# Antibody Fv substitutions against a Blautia Gp49-like protein

The target is the phage-derived Gp49-like protein (DUF891) from Blautia.

Target sequence: MKVHSYFSETGRDLIMEYIDSLTEDERIDALSVLECIEKDEFEEIFFKRWEKKIYEVYFRKHNRIFYVTVDKENIYLLHACRKQKNQTEKRIKIL

Starting Fv, with VH and VL each numbered sequentially: VH: EVQLVQSGAEVKKPGASVKVSCKASGYTSTLKYAYWVRQAPGQGLEWIGEIFTAGDPPNFNEKFKSRATLTVDTSTSTAYLELSSLRSEDTAVYYCARYSAGTYWGQGTLVTVSS VL: DIQMTQSPSSLSASVGDRVTITCKASQNIYYNLAWFQQKPGKAPKGLIYSADTLDSGVPSRFSGSGSGTDFTLTISSLQPEDFATYYCQQQYDDPWTFGQGTKVEIK

Predicted starting complex, target first:
Amino acid sequence: MKVHSYFSETGRDLIMEYIDSLTEDERIDALSVLECIEKDEFEEIFFKRWEKKIYEVYFRKHNRIFYVTVDKENIYLLHACRKQKNQTEKRIKIL
Amino acid sequence: EVQLVQSGAEVKKPGASVKVSCKASGYTSTLKYAYWVRQAPGQGLEWIGEIFTAGDPPNFNEKFKSRATLTVDTSTSTAYLELSSLRSEDTAVYYCARYSAGTYWGQGTLVTVSS
Amino acid sequence: DIQMTQSPSSLSASVGDRVTITCKASQNIYYNLAWFQQKPGKAPKGLIYSADTLDSGVPSRFSGSGSGTDFTLTISSLQPEDFATYYCQQQYDDPWTFGQGTKVEIK
């Protein structure tokens, strides 16, 4: 899979800004999950599916996630955050 | 292929504890997530609980929360279920399972609780 | 807890028949549903995950569909080796509950 990050209008990598804000252990886990996706190693990945193409991909328990959209050869990172129980449906609707 | 190999059958008396192991082997063998299911004779499937990575708090079906312990040893890629204060109604086949892109099941461990 | 209700509880069919099993969730689980096959004395085997995606090595005669609360497993042309009990499982919220099972018997 080819993994595409999400950039602000000014060209900032918003996904990597979030990852860089994490503790060293959390950052390693986040980057490890992205590498697994890039290598098609999905057996190491915990995820939930909200729409045909929209997934939550976890990299730390239930409280650190990537929101992604997927086609056959590409994964587009939409958002990275700490999961909050009441916000998942709101994020999906924005997408 | 990922294989999940469970420990052998156990016979226990009421009030005892049992510890069932589940070892991942084969491709990528790192067991970062597992969940446990049981099936009483002639009955359906019942989810017990789940665990991510070693040391993380597990999540349980409330039915088992007071008696069940889940652990993972990442160095051996082995998950463990311990169930204490056993009763005759705990007689079942206990399965470990791994969810990611599909579900892989262990072969099952029969636990018989008899007085 | 999310309740999962399968229909029918059992069915009899001939080799070559199209078989449909349904599963209804008591609340929205989006696409987070799996289907399993279990033969007597054996562990369950994964068939479908994420409502419509085949597990590795599963024959293409098996398919899944649906989202939300209503889900369907279809066997397009029943084979003798498909005699088994089939379970759905929601994988949305703890506890990950199962349907009661559907026993498929070959006539």

All structures and changes in binding described here are computed predictions, not measurements.

## Candidate 1: VH T53V

Introducing VH T53V is predicted to leave binding essentially intact. This CDR-H2 position makes no lasting contact with the target as threonine or valine, which probably explains why trading a hydroxyl for a methyl matters little. Elsewhere, hydrogen bonds appear from VH S29 to target E44 and from VH D56 to the target H62 backbone, without a clear benefit. The starting design remains the baseline.

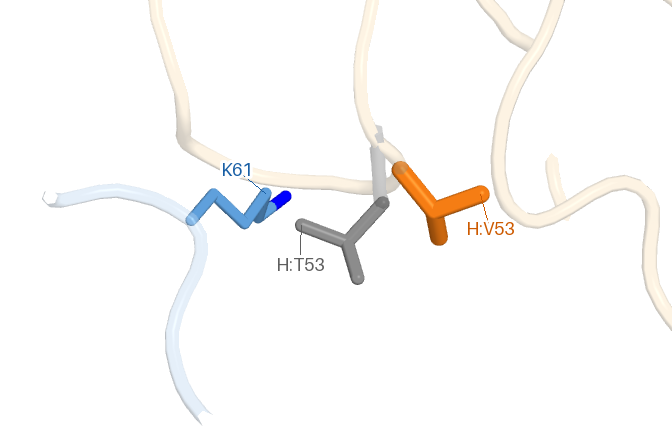
VH T53V near target K61, with the old side chain in gray, the new one in orange and the target in blue. Only one of the repeated predictions is pictured each time, with dashes for its possible hydrogen bonds; some don't hold up in repeat predictions, and the text doesn't count them.

## Candidate 2: VH S100H

Following VH S100H, the modelled complex is about as stable as the baseline. The CDR-H3 serine lies against target E43 and hydrogen bonds to its backbone, whereas the histidine only grazes target F47. VH R98 also loses its bond to the E43 backbone, so these bonds seem dispensable here. The substitution is not kept.

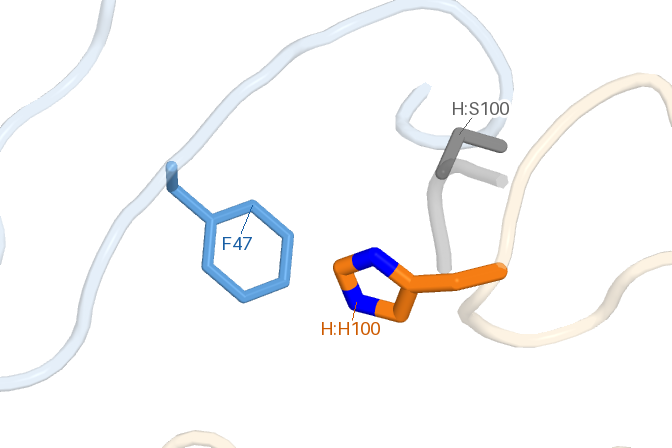
VH S100H with target F47, the old binder superimposed on the new pose.

## Candidate 3: VH F52M, VH A54G and VL Y92F

In simulations, the variant with VH F52M, VH A54G and VL Y92F is predicted to bind more favorably than the baseline. In CDR-H2, VH M52 keeps the phenylalanine's contact with target F46 but gives up target K61. VH G54 makes a backbone hydrogen bond to target R60 where alanine had no stable contact, perhaps because glycine frees the loop to turn.

In CDR-L3, VL F92 retains both the backbone bond to target K48 and the packing on target W50, neither of which needs a hydroxyl. No single substitution can be credited, and all three enter the baseline.

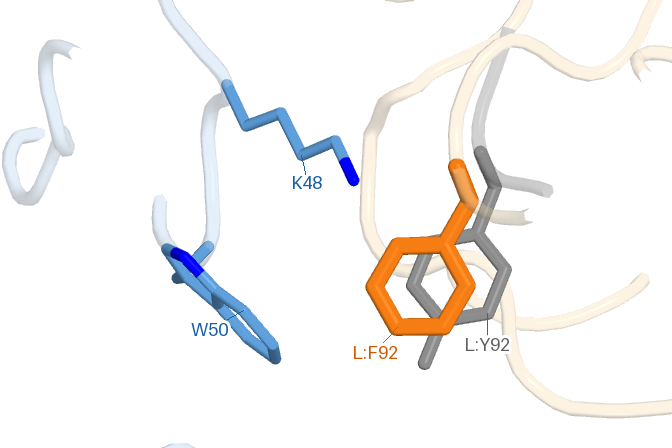
VL Y92F with target K48 and W50.

## Candidate 4: VL Y31D

The VL Y31D variant is predicted to bind far less avidly than the baseline. The CDR-L1 tyrosine lies across target R49, W50, E51 and K52, and its backbone hydrogen bonds to that of R49. With aspartate, the complex cannot be modelled reliably. A short carboxylate probably cannot replace the ring's broad surface, and it may be repelled by E51. The tyrosine stays.

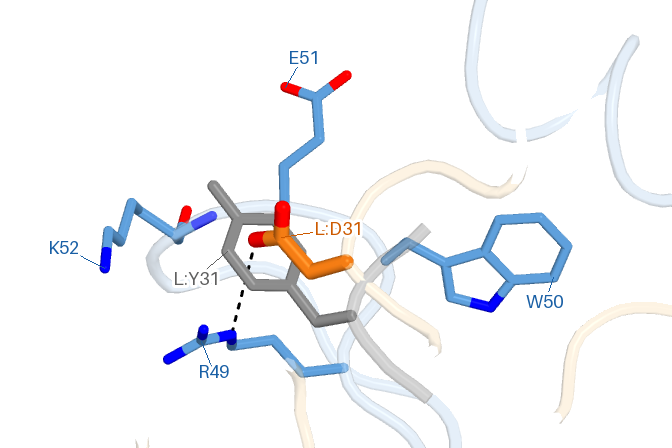
VL Y31D with target R49, W50, E51 and K52.

## Candidate 5: VH Y33P

By the model's reckoning, the VH Y33P variant is a stronger binder than the baseline. Both residues rest against target F46, so the main differences lie elsewhere. VH L31 now settles onto target D29, S32 and V33, all helical residues. Meanwhile, VH R98 loses its salt bridge to target E44, and both it and VH S100 lose their bonds to the target E43 backbone.

Proline restricts the backbone and may shape CDR-H1 so that the leucine reaches the helix, apparently outweighing the lost polar contacts. VH Y33P joins the baseline.

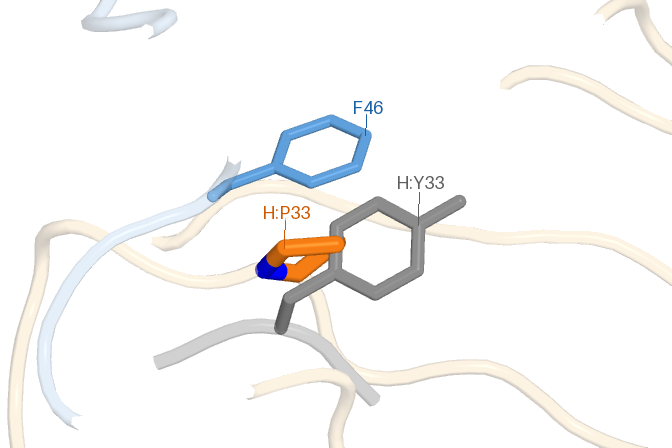
VH Y33P with target F46.

## Candidate 6: VH T53V

Carrying VH T53V, the updated baseline is essentially unchanged in predicted binding. Threonine has no persistent contact, and valine merely brushes target R60. VH D56 shifts its packing from target R60 to H62. Again the position looks peripheral, and the substitution is not adopted.

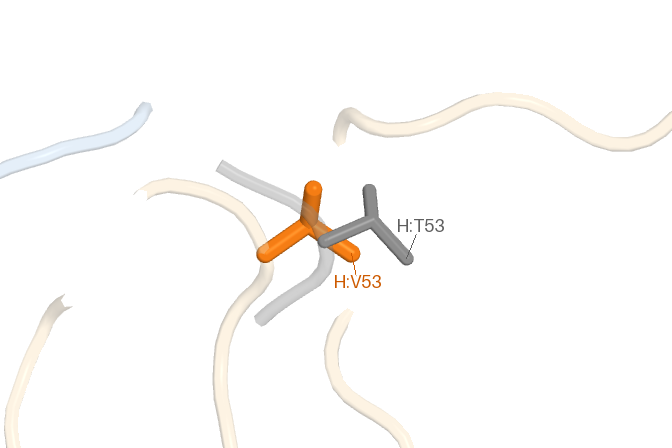
VH T53V, with no target residue close enough to be drawn.

## Candidate 7: VH A101F, VL Y30W and VL W96F

Introducing VH A101F, VL Y30W and VL W96F is predicted to lower binding sharply. The two enlarged side chains reach further: VH F101 adds target F42 to the alanine's contact with E43, and VL W30 adds target E89 to the tyrosine's contact with W50. The smaller VL F96, however, no longer holds target F46.

VH Y99 also loses its hydrogen bond to the target F47 backbone, and VH K32 trades its salt bridge with target E44 for packing on E43 and F46. Loosening the hold on F46 and F47 may cost more than the added bulk returns, though no substitution is isolated. None is kept.

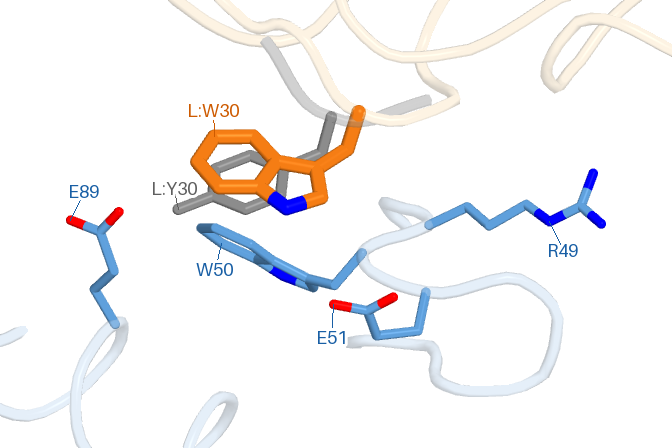
VL Y30W with target R49, W50, E51 and E89.

## Candidate 8: VH T53V, VH G55D, VH S100H and VL D94S

Following VH T53V, VH G55D, VH S100H and VL D94S, the modelled complex is more stable than the baseline. Where glycine made no stable contact, VH D55 packs against target K61 and forms a salt bridge with it. VH H100 leaves the serine's contact with target E43 for the ring of target F47, which VL Y49 now also engages. VH V53 only skims target R60, VL position 94 stays out of contact, and VH K32 loses its salt bridge to target E44.

VH T53V and VH S100H were each neutral on earlier baselines, making the new charge pair a plausible contributor, but it is not tested alone. All four substitutions are carried forward.

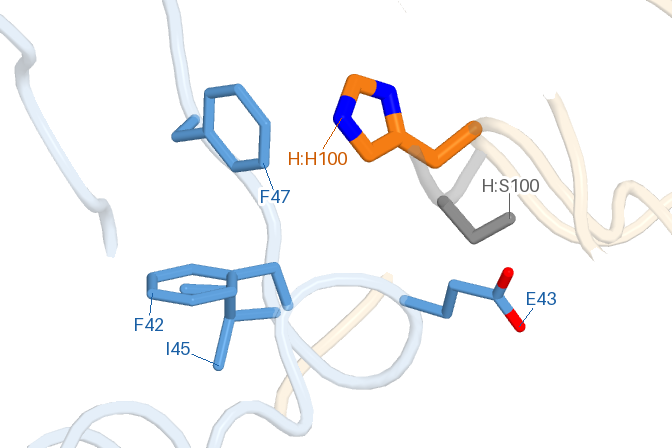
VH S100H with target F42, E43, I45 and F47.

## Candidate 9: VH P33A, VH G102D and VL Q91W

In simulations, the variant with VH P33A, VH G102D and VL Q91W is predicted to bind less favorably than the baseline. VH A33 loses the proline's contact with target F46, while VL W91 reaches F46 where glutamine only grazed target K48. VH D102 puts a negative charge near target E43, where glycine had no contact.

The binder shifts. VH R98 regains its salt bridge to target E44, but VH T30 loses its bond to target D29, and VH L31 leaves target D29 and S32. Charge repulsion and a looser CDR-H1 could both contribute. The baseline stands.

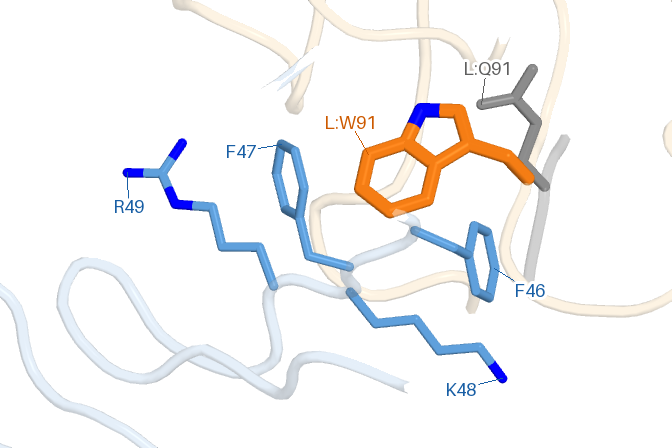
VL Q91W with target F46, F47, K48 and R49.

## Candidate 10: VH H100I, VL Y31I and VL F92Y

The variant with VH H100I, VL Y31I and VL F92Y is expected to bind much less avidly than the baseline. VH I100 loses target F47, as does VL Y49. VL I31 touches only target R49, giving up the tyrosine's backbone bond and its coverage of target W50, E51 and K52. VL S50 also loses its bond to R49.

VL Y92 keeps the phenylalanine's contacts and adds a hydrogen bond to target E89, which does not rescue the set. Together with VL Y31D, this suggests that position 31 needs a broad ring, although the other substitutions may share the blame. None is retained.

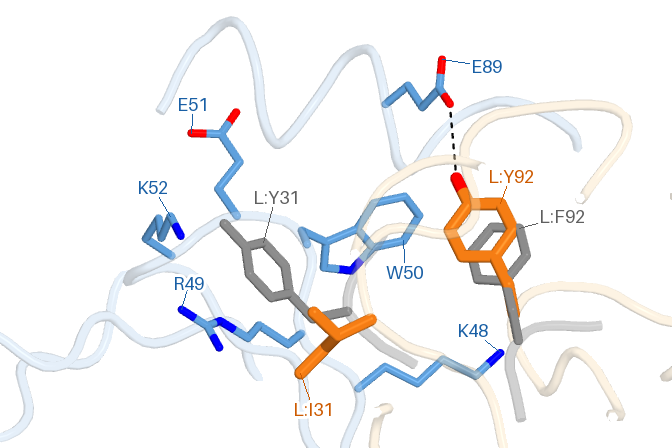
VL Y31I and VL F92Y with target K48, R49, W50, E51, K52 and E89.

## Candidate 11: VH K32A, VH D56N and VL N32W

By the model's reckoning, the variant with VH K32A, VH D56N and VL N32W is a far weaker binder than the baseline. No dependable pose emerges, so only the original contacts can be described. VH K32 bonds to the target E43 backbone and lies against E44 and I45. VH D56 bonds to the target K61 backbone and touches H62. VL N32 packs on target K48 and bonds to the R49 backbone.

Alanine lacks the lysine's reach, asparagine removes a charge near a basic patch, and tryptophan may crowd the target strand. Their effects cannot be separated, and all are dropped.

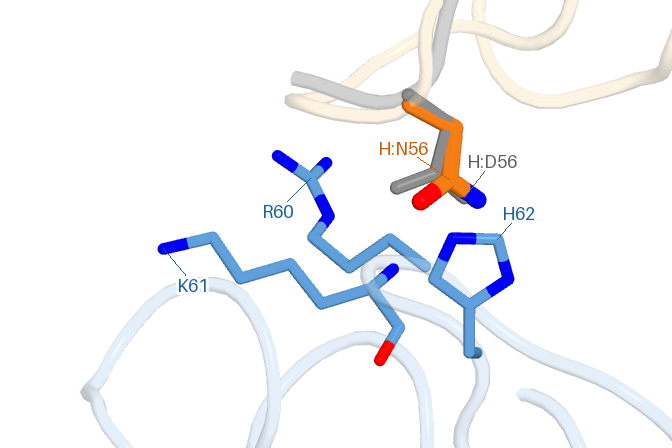
VH D56N with target R60, K61 and H62, the variant superimposed on the baseline pose.

## Candidate 12: VL N32L

Carrying VL N32L, the binder is severely impaired in predicted binding relative to the baseline. Leucine touches target K48, R49 and W50, more than asparagine does, but its side chain cannot hydrogen bond to the R49 backbone. Distant contacts go too: VH T30 with target D29, VH D55 with target K61, and VH H100 with target F47.

The asparagine's amide probably satisfies a backbone polar group and helps position the whole Fv, which extra hydrophobic contact cannot replace. VL N32 stays.

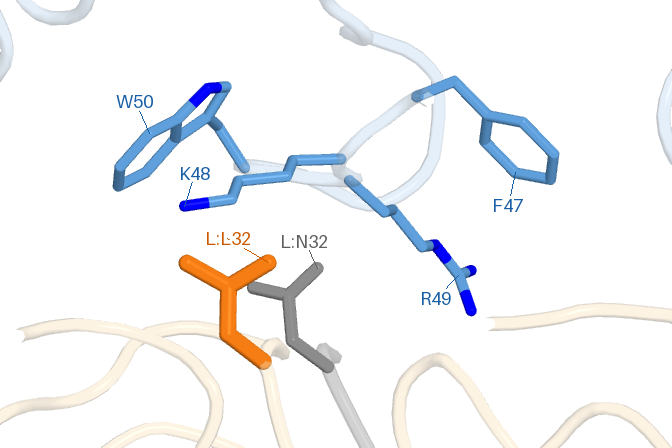
VL N32L with target F47, K48, R49 and W50.

## Candidate 13: VH P33Y, VH M52F, VH H100S and VL T53D

Introducing VH P33Y, VH M52F, VH H100S and VL T53D is predicted to lower binding greatly. The three VH substitutions restore starting residues. VH Y33 and VH F52 still meet target F46, the latter also reaching R60 and K61, while VH S100 returns from target F47 to E43. In CDR-L2, VL D53 remains marginal, brushing target Y55 as well as R49.

The pose moves, and new polar contacts form with target D29 and K61. However, VH T30 and VH L31 lose the same helix contacts as in candidate 9. Both candidates remove the proline, consistent with its proposed role in shaping CDR-H1. The baseline is unchanged.

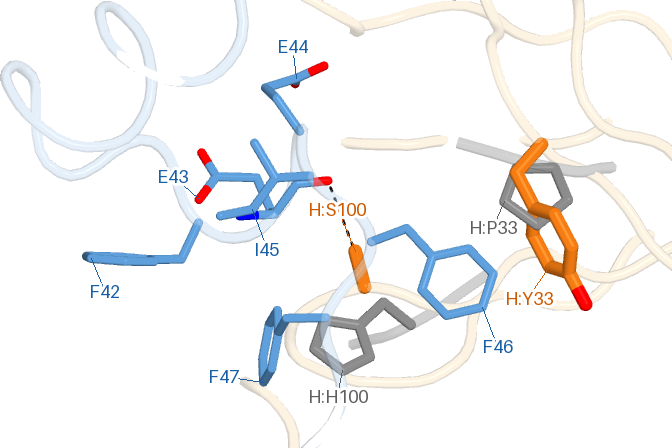
VH H100S and VH P33Y with target F42, E43, E44, I45, F46 and F47.

## Candidate 14: VH D55S, VH D56N, VL Y31R and VL F92L

Following VH D55S, VH D56N, VL Y31R and VL F92L, the complex is predicted to be much less stable than the baseline. Its arrangement is too uncertain to assign new contacts. The VH substitutions remove both carboxylates beside target K61, and the VL substitutions remove two rings that lie against target W50. Arginine at VL position 31 may also be unwelcome near target R49 and K52. Any of these could matter, and none is kept.

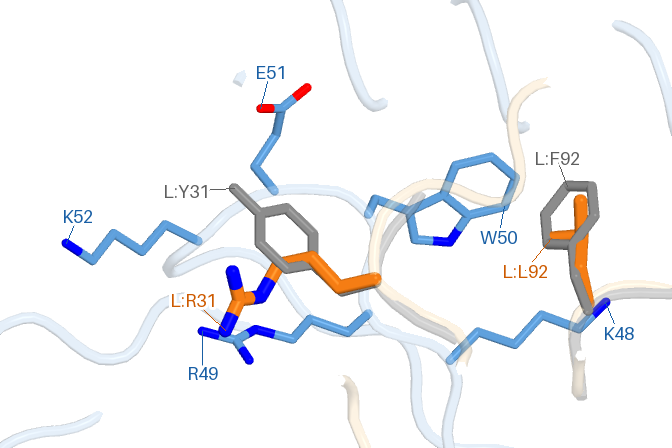
VL Y31R and VL F92L with target K48, R49, W50, E51 and K52, the variant superimposed on the baseline pose.

## Candidate 15: VL Y49M

In simulations, the VL Y49M variant is predicted to bind about as favorably as the baseline. The framework tyrosine's contact with target F47 disappears, as does that of VH K32 with target I45. These contacts appear secondary, perhaps because VH H100 still covers F47. The baseline keeps its tyrosine.

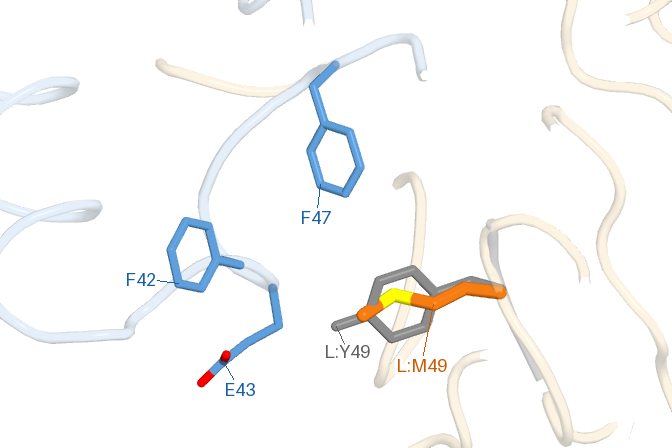
VL Y49M with target F42, E43 and F47.

## Candidate 16: VH K32H, VH V53W and VL N32Y

The variant with VH K32H, VH V53W and VL N32Y is predicted to bind far less avidly than the baseline. The model finds no reliable placement for it. Histidine shortens the VH side chain that reaches target E43, E44 and I45, and tryptophan adds bulk where valine just skims target R60. Tyrosine replaces the VL amide that bonds to the target R49 backbone. Given VL N32L, that last change is a likely but unproven cause. None is adopted.

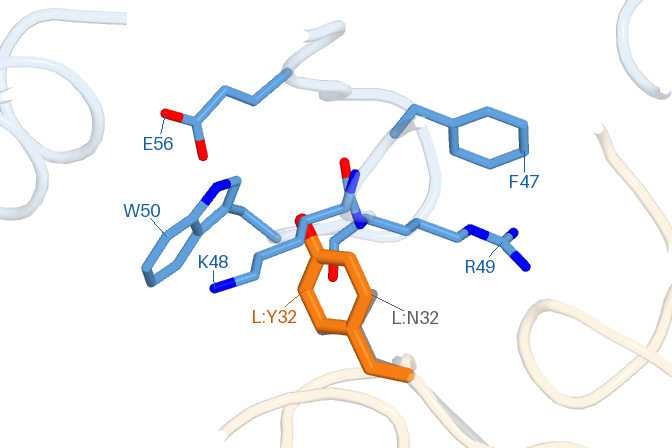
VL N32Y with target F47, K48, R49, W50 and E56, the variant superimposed on the baseline pose.

## The final design

The best design is candidate 8, with a confidently modelled interface and far better predicted binding than the start. It carries Y33P, F52M, T53V, A54G, G55D and S100H in VH, and Y92F and D94S in VL.

Final sequence: VH: EVQLVQSGAEVKKPGASVKVSCKASGYTSTLKPAYWVRQAPGQGLEWIGEIMVGDDPPNFNEKFKSRATLTVDTSTSTAYLELSSLRSEDTAVYYCARYHAGTYWGQGTLVTVSS VL: DIQMTQSPSSLSASVGDRVTITCKASQNIYYNLAWFQQKPGKAPKGLIYSADTLDSGVPSRFSGSGSGTDFTLTISSLQPEDFATYYCQQQFDSPWTFGQGTKVEIK

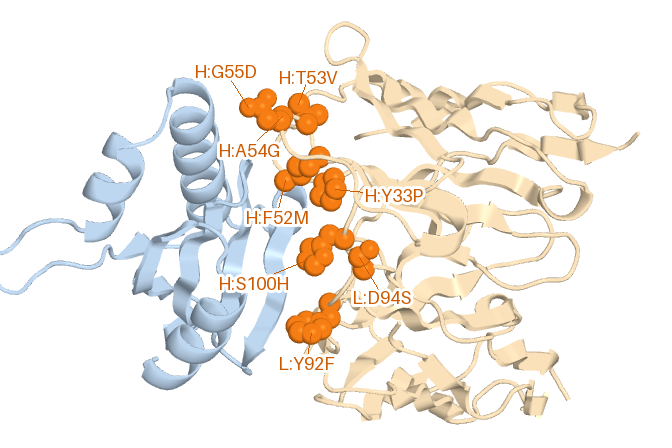
The whole final complex, with the target in pale blue, the binder in pale orange and side chains that differ from the start as orange spheres.

## What the predictions favor

The target strand from F46 to E51 carries the interface. The predictions favor nonpolar surface around its aromatic residues: VH P33, VH M52, VH Y99 and VL W96 on target F46, and VL Y30, VL Y31 and VL F92 on target W50. They also favor hydrogen bonds along this strand, from VH Y99 to F47, VL F92 to K48, and VL Y31 and VL N32 to R49. Single substitutions give the clearest support for a broad ring at VL 31 and a small polar amide at VL 32.

At the flanks, the predictions favor proline at VH 33, with VH L31 against the target helix. The best design also pairs VH D55 with target K61 and VL D52 with target R49, though neither salt bridge is tested alone. VH 53 accepts threonine or valine, and VL 49 tolerates methionine.

The changes to avoid are losing the ring at VL 31 and placing hydrophobic or bulky residues at VL 32. With less certainty, the same goes for shrinking VL W96, replacing VH K32 or adding negative charge beside target E43. Extra contacts do not appear to compensate for a disturbed hold on the strand.